The starting design is a nanobody of 124 residues, set against a DUF7149 domain-containing protein from Staphylococcus pseudintermedius, possibly a single domain of it.

Target: MMSKEKLNTKAFQEIIAYYLNERLIYKNLEIKKVIITNGLSWFIIEAKEIEKYFFKNKNLIDLVTKFYNNQLSSNKTDFLYSEVIAPEIDKSIEKGITIAHFDLRHALKQGDKIEIKKII

Starting design: QVQLQESGGGLVQAGGSLRLSCATSTHLSDLTYMAWFRQAPGKEREFVAVLRLRLDLTDYANSVKNRFTISRDNAKNTVYLQMNSLKPEDTAVYYCAAKGGSSYWRIPENYDNWGQGTQVTVSS

Predicted starting complex, target first:
């Protein structure tokens, strides 16, 4: 489960893979944000950040392209997530990717106000 | 628990070559990365090279690109660092490191298994 203490989760890996597939295969420029949530805890990443840390990473894009062309040692999606995407998520966190976070439980305790806090 | 043993260090003149070896106690297929780091006196441990075993890909620090080559011998469970065109600034203790899960490979703190190190000294 994604948390402020553990960002590099399967959910994060999946949404990055989805974004890259939309950009590479379908040429989709309409995704403006990605959201990872369990209904109460929300993590939001702007497309601009995903472009900067993932889509503009030529080595990553080459590997993702090879994966979809069946040119890697495995065609299983868990291989893509763990061997290709996950290290790049760690690298992006080290380099300062912006991920917004809020927790609806804390906002409800403070009345009707919701505060969105930057976690990176 | 993976045990790593470096060998092949020594004294060499500038422009010379050395090959370091890192023998592992496990099959390389059980690992994700095998990497070399180095530490010069008074400096932080720095990334040198990695072999991403499951993708059969490599990465190098800019300071050693085109001079150093990381490779492996799966039958011997050994990884090598071929060091060519050595310079005095390559003088350091060289450490082998290994890791079984995926994370960014250039960060020493992401590695759980380390060798004892082997000294490389490059004289001018």
């Amino acid at each position: 489960m994604m948390s402020k203490e553990k960002l590099n989760t399967k959910a994060f890996q999946e949404i990055i893979a989805y974004y890259l597939n939309e950009r590479l295969i379908y040429k989709n420029l309409e995704i403006k944000k990605v959201i990872i949530t369990n209904g109460l805890s929300w993590f939001i990443i702007e497309a601009k950040e995903i472009e900067k840390y993932f889509f503009k990473n030529k080595n990553l894009i080459d590997l993702v392209t090879k994966f979809y062309n069946n040119q890697l040692s495995s065609n299983k999606t868990d291989f893509l997530y763990s061997e290709v995407i996950a290290p790049e998520i760690d690298k992006s966190i080290e380099k300062g990717i912006t991920i917004a976070h809020f927790d609806l439980r804390h906002a409800l305790k403070q009345g009707d106000k919701i505060e969105i806090k930057k976690i990176i | 628990q993976v045990q790593l043993q470096e060998s092949g260090g020594g004294l060499v003149q500038a422009g010379g070559s050395l090959r370091l070896s890192c023998a592992t106690s496990t099959h390389l297929s059980d690992l994700t990365y095998m990497a070399w780091f180095r530490q010069a006196p008074g400096k932080e441990r720095e990334f040198v090279a990695v072999l991403r075993l499951r993708l059969d890909l490599t990465d190098y620090a800019n300071s050693v690109k085109n001079r150093f080559t990381i490779s492996r011998d799966n039958a011997k469970n050994t990884v090598y660092l071929q060091m060519n065109s050595l310079k005095p600034e390559d003088t350091a203790v060289y450490y082998c490191a290994a890791k079984g899960g995926s994370s960014y490979w250039r960060i020493p703190e992401n590695y759980d298994n380390w060798g004892q190190g082997t000294q490389v000294t490059v004289s001018s």

Residues are numbered sequentially, not by an antibody scheme. The nanobody sits on a mostly helical surface. In CDR2, R52 hydrogen-bonds to the backbone of target E83, while R54 lies against E83, forms a salt bridge with it and makes a backbone hydrogen bond to target S73. The binder's L55 nestles among target L63, L72 and F79, and its L57 also meets L63. In CDR3, Y104 rests against target D90 and K91 and makes a backbone hydrogen bond to D90, W105 covers target P87, and I107 leans on target E94.

All structures and binding changes here are computed rather than measured, reflecting how a structure prediction model rates each variant's interface. Each design edits the baseline, the best design so far.

## Design 1

Y33H, R54L and S103L together bring a large predicted loss. The model cannot place the nanobody reliably, so there are no new contacts to read. Leucine cannot reproduce R54's salt bridge with target E83, a plausible cause, although Y33 in CDR1 and S103 in CDR3, which both graze target P87, change too.

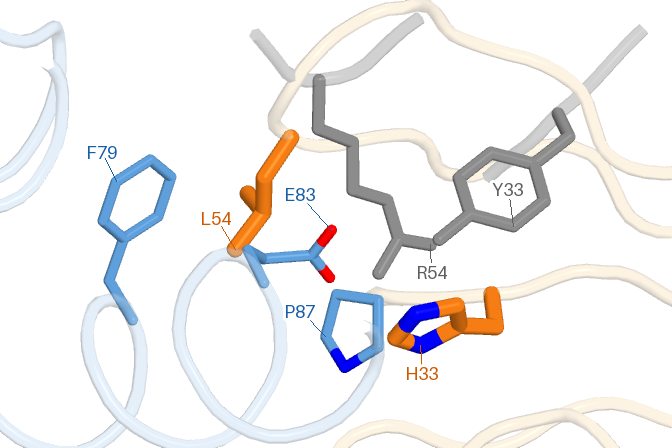
R54L and Y33H near target F79, E83 and P87, with old side chains gray, new ones orange and target residues blue. Here and below, any dashes link polar atoms that lie close in one sampled model; some don't hold up in repeat predictions, and the text doesn't count them.

## Design 2

With S103I and Y104H, predicted affinity falls sharply, and the binding position becomes uncertain. Histidine offers less surface than tyrosine to target D90 and K91, while isoleucine puts a branched, greasy group beside the charged D90. Either could be responsible.

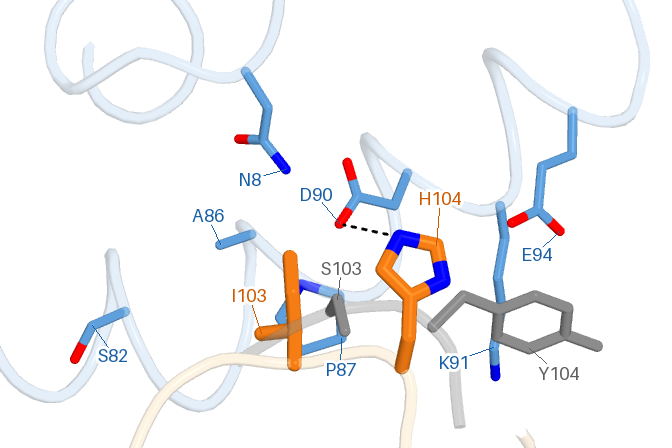
S103I and Y104H near target P87, D90, K91 and E94.

## Design 3

Y33F, R52P and I107F are expected to hurt badly. No dependable complex emerges. Proline removes the arginine that bonds to the backbone of target E83 and may distort CDR2. That is the most drastic chemistry here, but the lost hydroxyl at binder position 33 and the new ring beside target E94 may also matter.

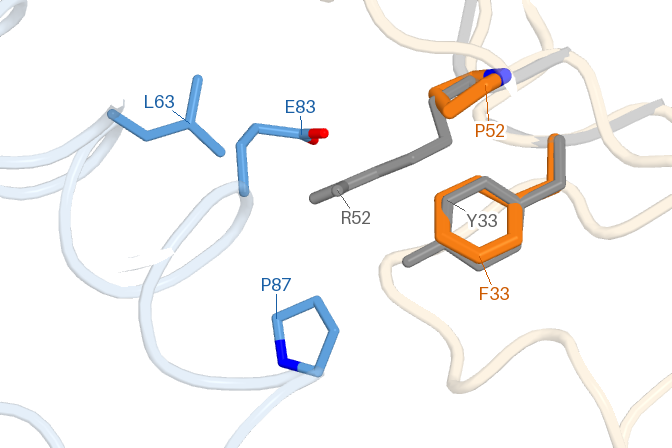
R52P and Y33F, laid onto the baseline's pose, near target L63, E83 and P87.

## Design 4

L55I, S102D and I107L make the modelled interface deteriorate severely, leaving the arrangement unresolved. Isoleucine branches closer to the backbone than leucine and may fit poorly among target L63, L72 and F79. Aspartate at binder position 102 also brings negative charge toward target D90, which the serine only brushes.

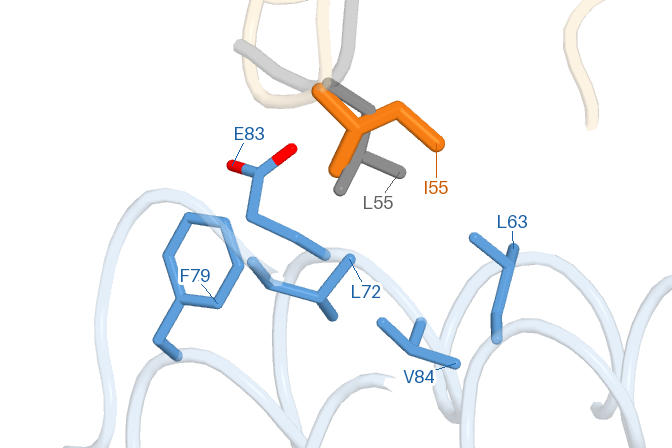
L55I, laid onto the baseline's pose, among target L63, L72, F79, E83 and V84.

## Design 5

The pair L55F and L57I is predicted to be very harmful. The nanobody has no trustworthy placement. Both leucines touch target L63 in the baseline, and both replacements are hydrophobic, so shape is the likelier problem. Phenylalanine may be too bulky for this patch, though the pair does not separate the edits.

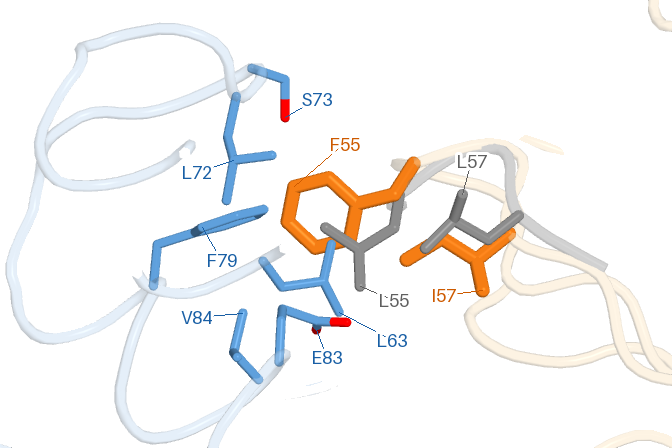
L55F and L57I, laid onto the baseline's pose, near target L63, L72 and F79.

## Design 6

Predicted affinity drops steeply with R52S, L57V and S103M, and the model finds no convincing fit. Serine probably cannot reach the backbone of target E83 as R52 does, and valine has less reach toward target L63. Methionine adds nonpolar bulk near target P87 and D90.

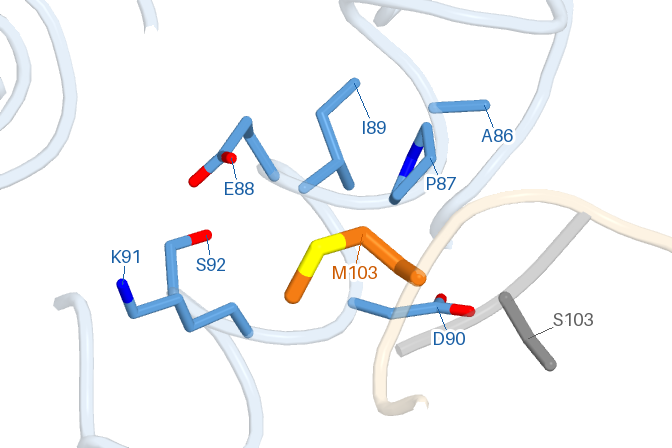
S103M, laid onto the baseline's pose, near target P87, D90 and K91.

## Design 7

R54W with Y104R gives a heavy predicted loss. The resulting complex is too uncertain to interpret. Tryptophan gives up the charge that pairs with target E83. Arginine at binder position 104 could in principle pair with target D90, but it removes the ring lying there and brings like charge near target K91.

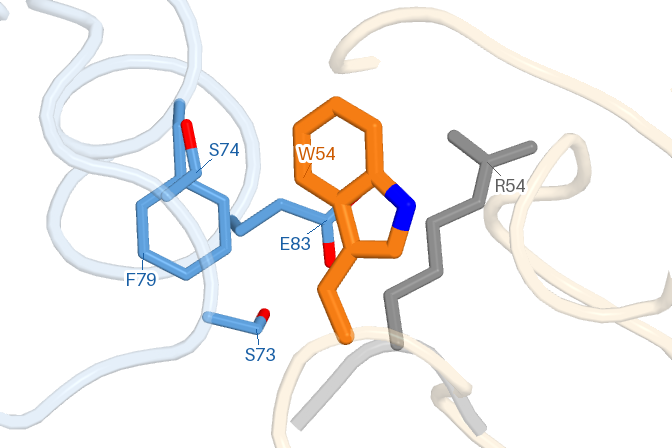
R54W near target S73, F79 and E83.

## Design 8

R54K and L57K are expected to hurt greatly, and the docking is again unreliable. Lysine keeps R54's charge but lacks the flat guanidinium group that can offer several hydrogen bonds to target E83. At binder position 57, it puts a charge against the hydrophobic target L63.

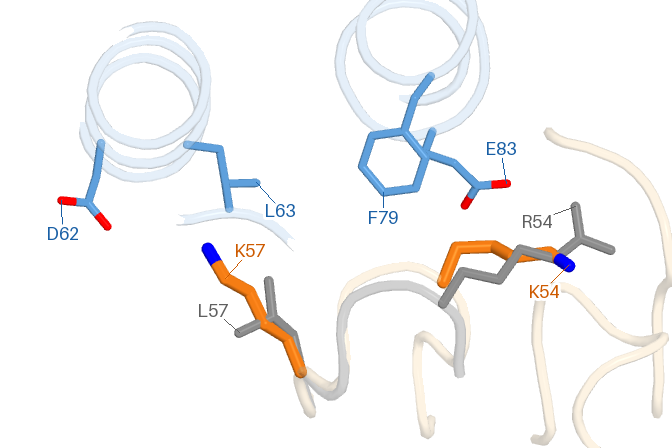
R54K and L57K, laid onto the baseline's pose, near target D62, L63, F79 and E83.

## Design 9

Under L57T and Y104H, the modelled interface deteriorates drastically. No clear binding mode remains. Threonine is a shorter, more polar partner for target L63. Y104H has now accompanied two large predicted losses, which suggests that target D90 and K91 suit tyrosine better, although histidine is never tried alone.

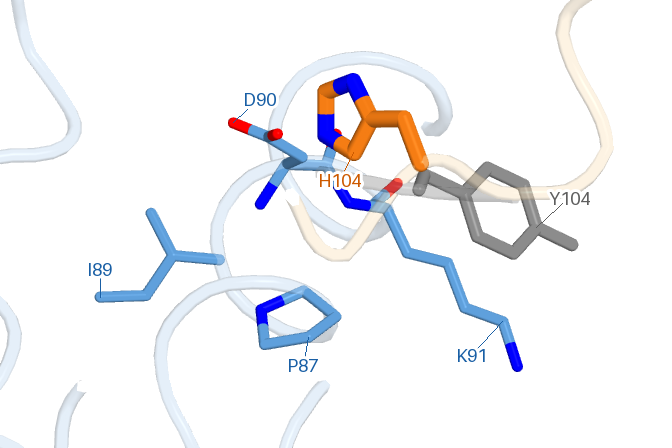
Y104H, laid onto the baseline's pose, near target P87, D90 and K91.

## Design 10

A large predicted loss follows L57M and S102L, with the nanobody's position left in doubt. Methionine could still offer target L63 a hydrophobic surface. The binder's S102 lightly touches target S82, P87 and D90, and leucine may crowd that space, since a light contact need not mean spare room.

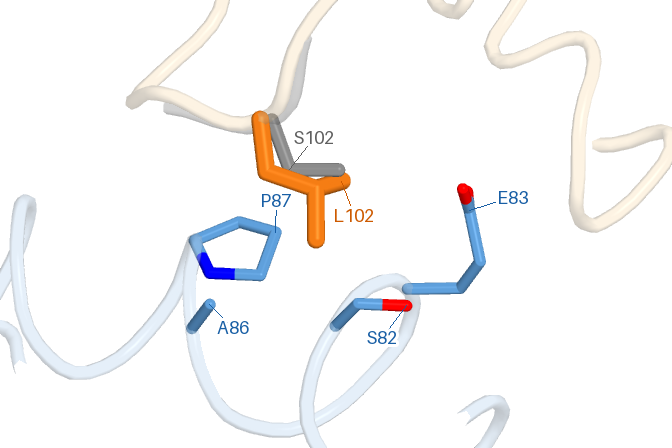
S102L, laid onto the baseline's pose, near target S82, E83, A86 and P87.

## Design 11

S103A, I107R and P108L bring a clear predicted gain. Where isoleucine merely leans on target E94, R107 forms a salt bridge, a natural match for an acidic side chain. The binder's Y104 now reaches E94 too. A103 grazes target P87 and D90 as serine does, and neither residue at binder position 108 makes lasting contact. The salt bridge is an attractive explanation, but it is not isolated. All three edits enter the baseline.

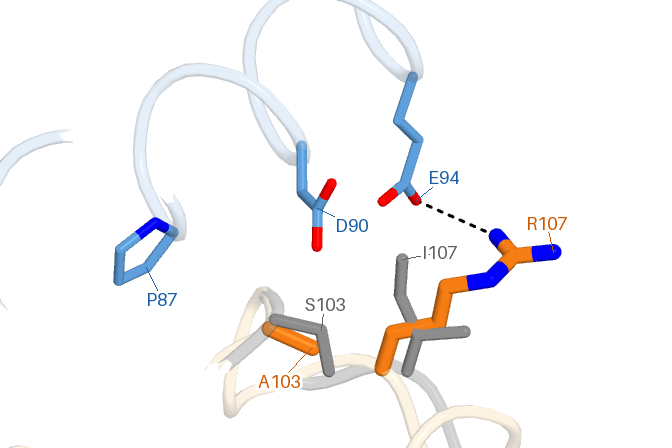
S103A and I107R near target P87, D90 and E94.

## Design 12

R54H, S102Y and A103W are predicted to be severely harmful. The model cannot settle on a complex. In the current baseline, S102 hydrogen-bonds to the backbone of target S82 and rests on target P87, so two large rings may overfill this region. Histidine, shorter and mostly neutral, is also a poor substitute in R54's salt bridge with target E83.

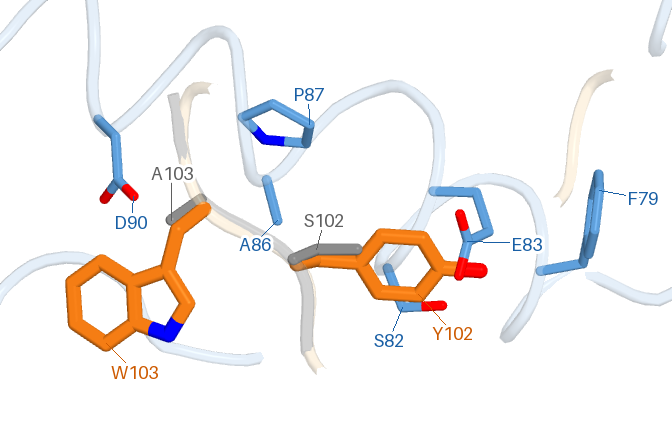
S102Y and A103W, laid onto the baseline's pose, near target S82, P87 and D90.

## Design 13

With T32N, A103R and the reversion L108P, predicted affinity falls. R103 lies along target A86, P87 and D90 and forms a salt bridge with D90. Elsewhere, the binder's Y33 gains a hydrogen bond to target E83, and R54 meets target F79. However, R54 loses its packing and salt bridge with E83, and S102 loses its bond to target S82. N32 skims E83 as threonine does, and P108 has no stable target contact. The new contacts seem not to repay those lost, and the baseline stays.

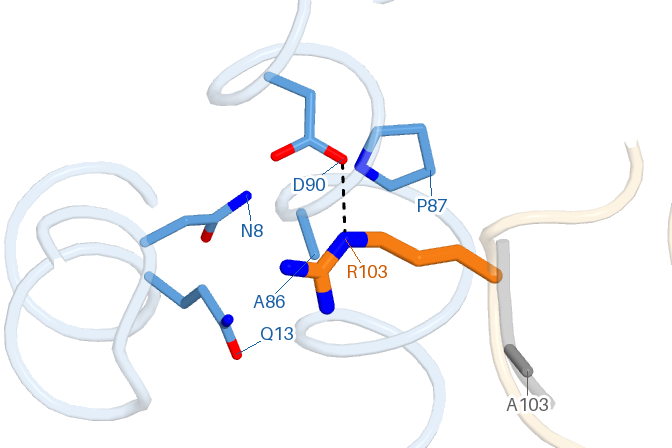
A103R, with the old binder laid onto the new pose, near target A86, P87 and D90.

## Design 14

R54T and L55D send predicted affinity far down, and no credible placement survives. In this baseline, L55 sits against target L72, F79, E83 and V84. Aspartate would put negative charge among hydrophobic residues and beside E83, just as threonine removes that glutamate's positive partner.

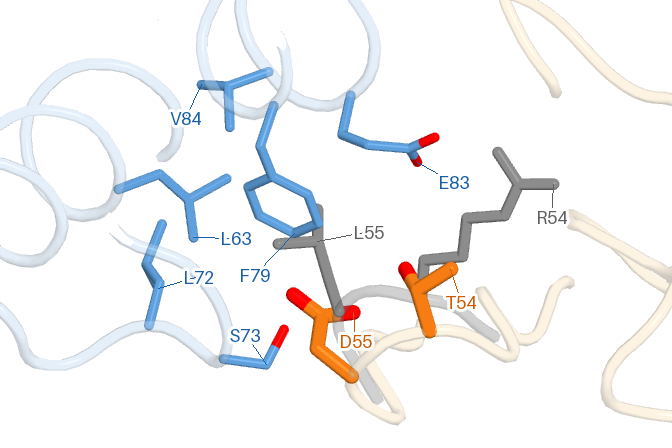
L55D and R54T, laid onto the baseline's pose, near target L72, F79, E83 and V84.

## Design 15

Y33I and R54K are expected to hurt. K54 keeps the backbone hydrogen bond to target S73 and still lies against target E83, but the salt bridge disappears, suggesting that positive charge alone is insufficient. I33 gives up tyrosine's light touch on target P87, and the binder's S102 also stops resting there. Either edit may contribute, and neither is kept.

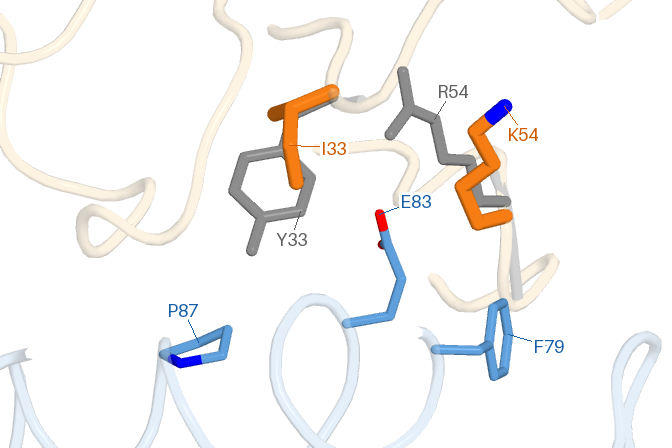
R54K and Y33I near target F79, E83 and P87.

## Design 16

The modelled interface improves with K99L and G101R. Neither CDR3 position touches the target consistently, before or after, and the binder's S102 loses its packing against target P87, so the contacts do not explain the gain. Replacing a flexible glycine might help set the loop's shape, but that is conjecture. Both edits are carried forward.

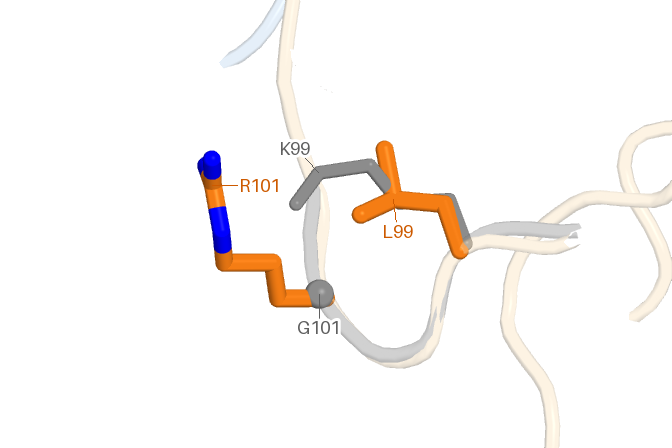
K99L and G101R, with no target residue close enough to be drawn.

## Design 17

T32A and L57I are predicted to be helpful, and both join the baseline. I57 keeps the hydrophobic contact with target L63, while A32 gives up threonine's faint contact with target E83. The binder's S102 now lies against E83 and loses its bond to the backbone of target S82. Neither edit can take sole credit. The tolerance of I57 casts suspicion on L55F in design 5, although the background differs.

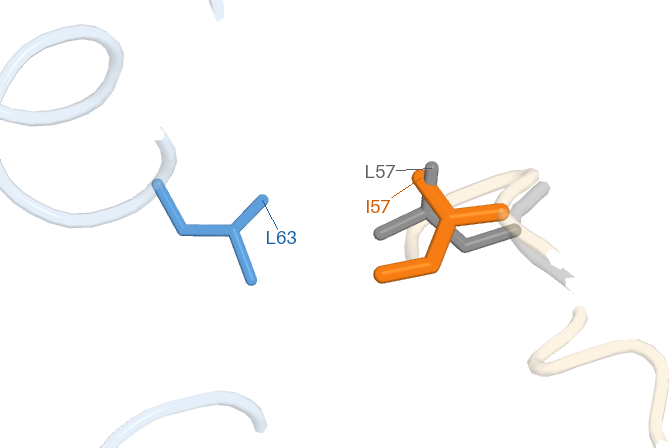
L57I beside target L63.

## What the predictions favor

Design 17 is the best overall, with a large predicted gain over the start and a confidently modelled interface. It carries T32A, L57I, K99L, G101R, S103A, I107R and P108L.

Final design: QVQLQESGGGLVQAGGSLRLSCATSTHLSDLAYMAWFRQAPGKEREFVAVLRLRLDITDYANSVKNRFTISRDNAKNTVYLQMNSLKPEDTAVYYCAALGRSAYWRRLENYDNWGQGTQVTVSS

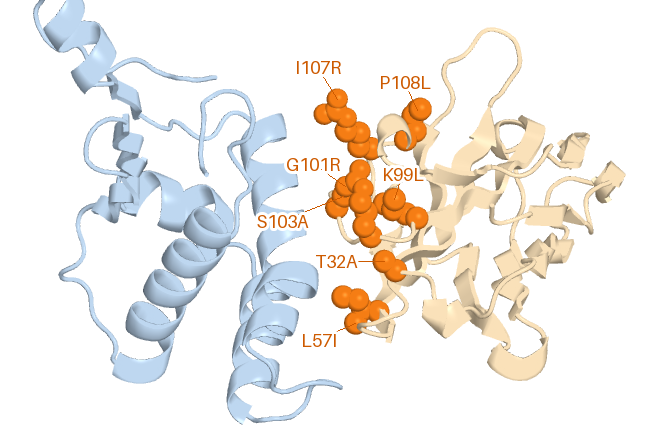
The whole final complex, with the target pale blue, the binder pale orange and side chains that differ from the start as orange spheres.

Because edits always come in groups, preferences at single positions remain inferences. The predictions favor surrounding target E83 with polar partners: R52 bonding to its backbone, R54 forming a salt bridge, and a small S102 hydrogen-bonding to it. Every design that replaces any of these has lower predicted affinity. Next door, they favor aliphatic side chains, with leucine at binder position 55 against target L63, F79 and V84, and leucine or isoleucine at 57 against L63.

In CDR3, they favor Y104 across target D90, K91 and E94, a small residue at 103, and W105 on target P87, though W105 is never varied. Arginine at binder position 107 belongs to a predicted gain, but its salt bridge with E94 is not among the final contacts, so it looks less central.

The predictions argue against charge on the target's hydrophobic patch, reshaping L55, replacing Y104, adding bulk at binder positions 102 and 103, and gaining a new salt bridge at the expense of the one between R54 and target E83.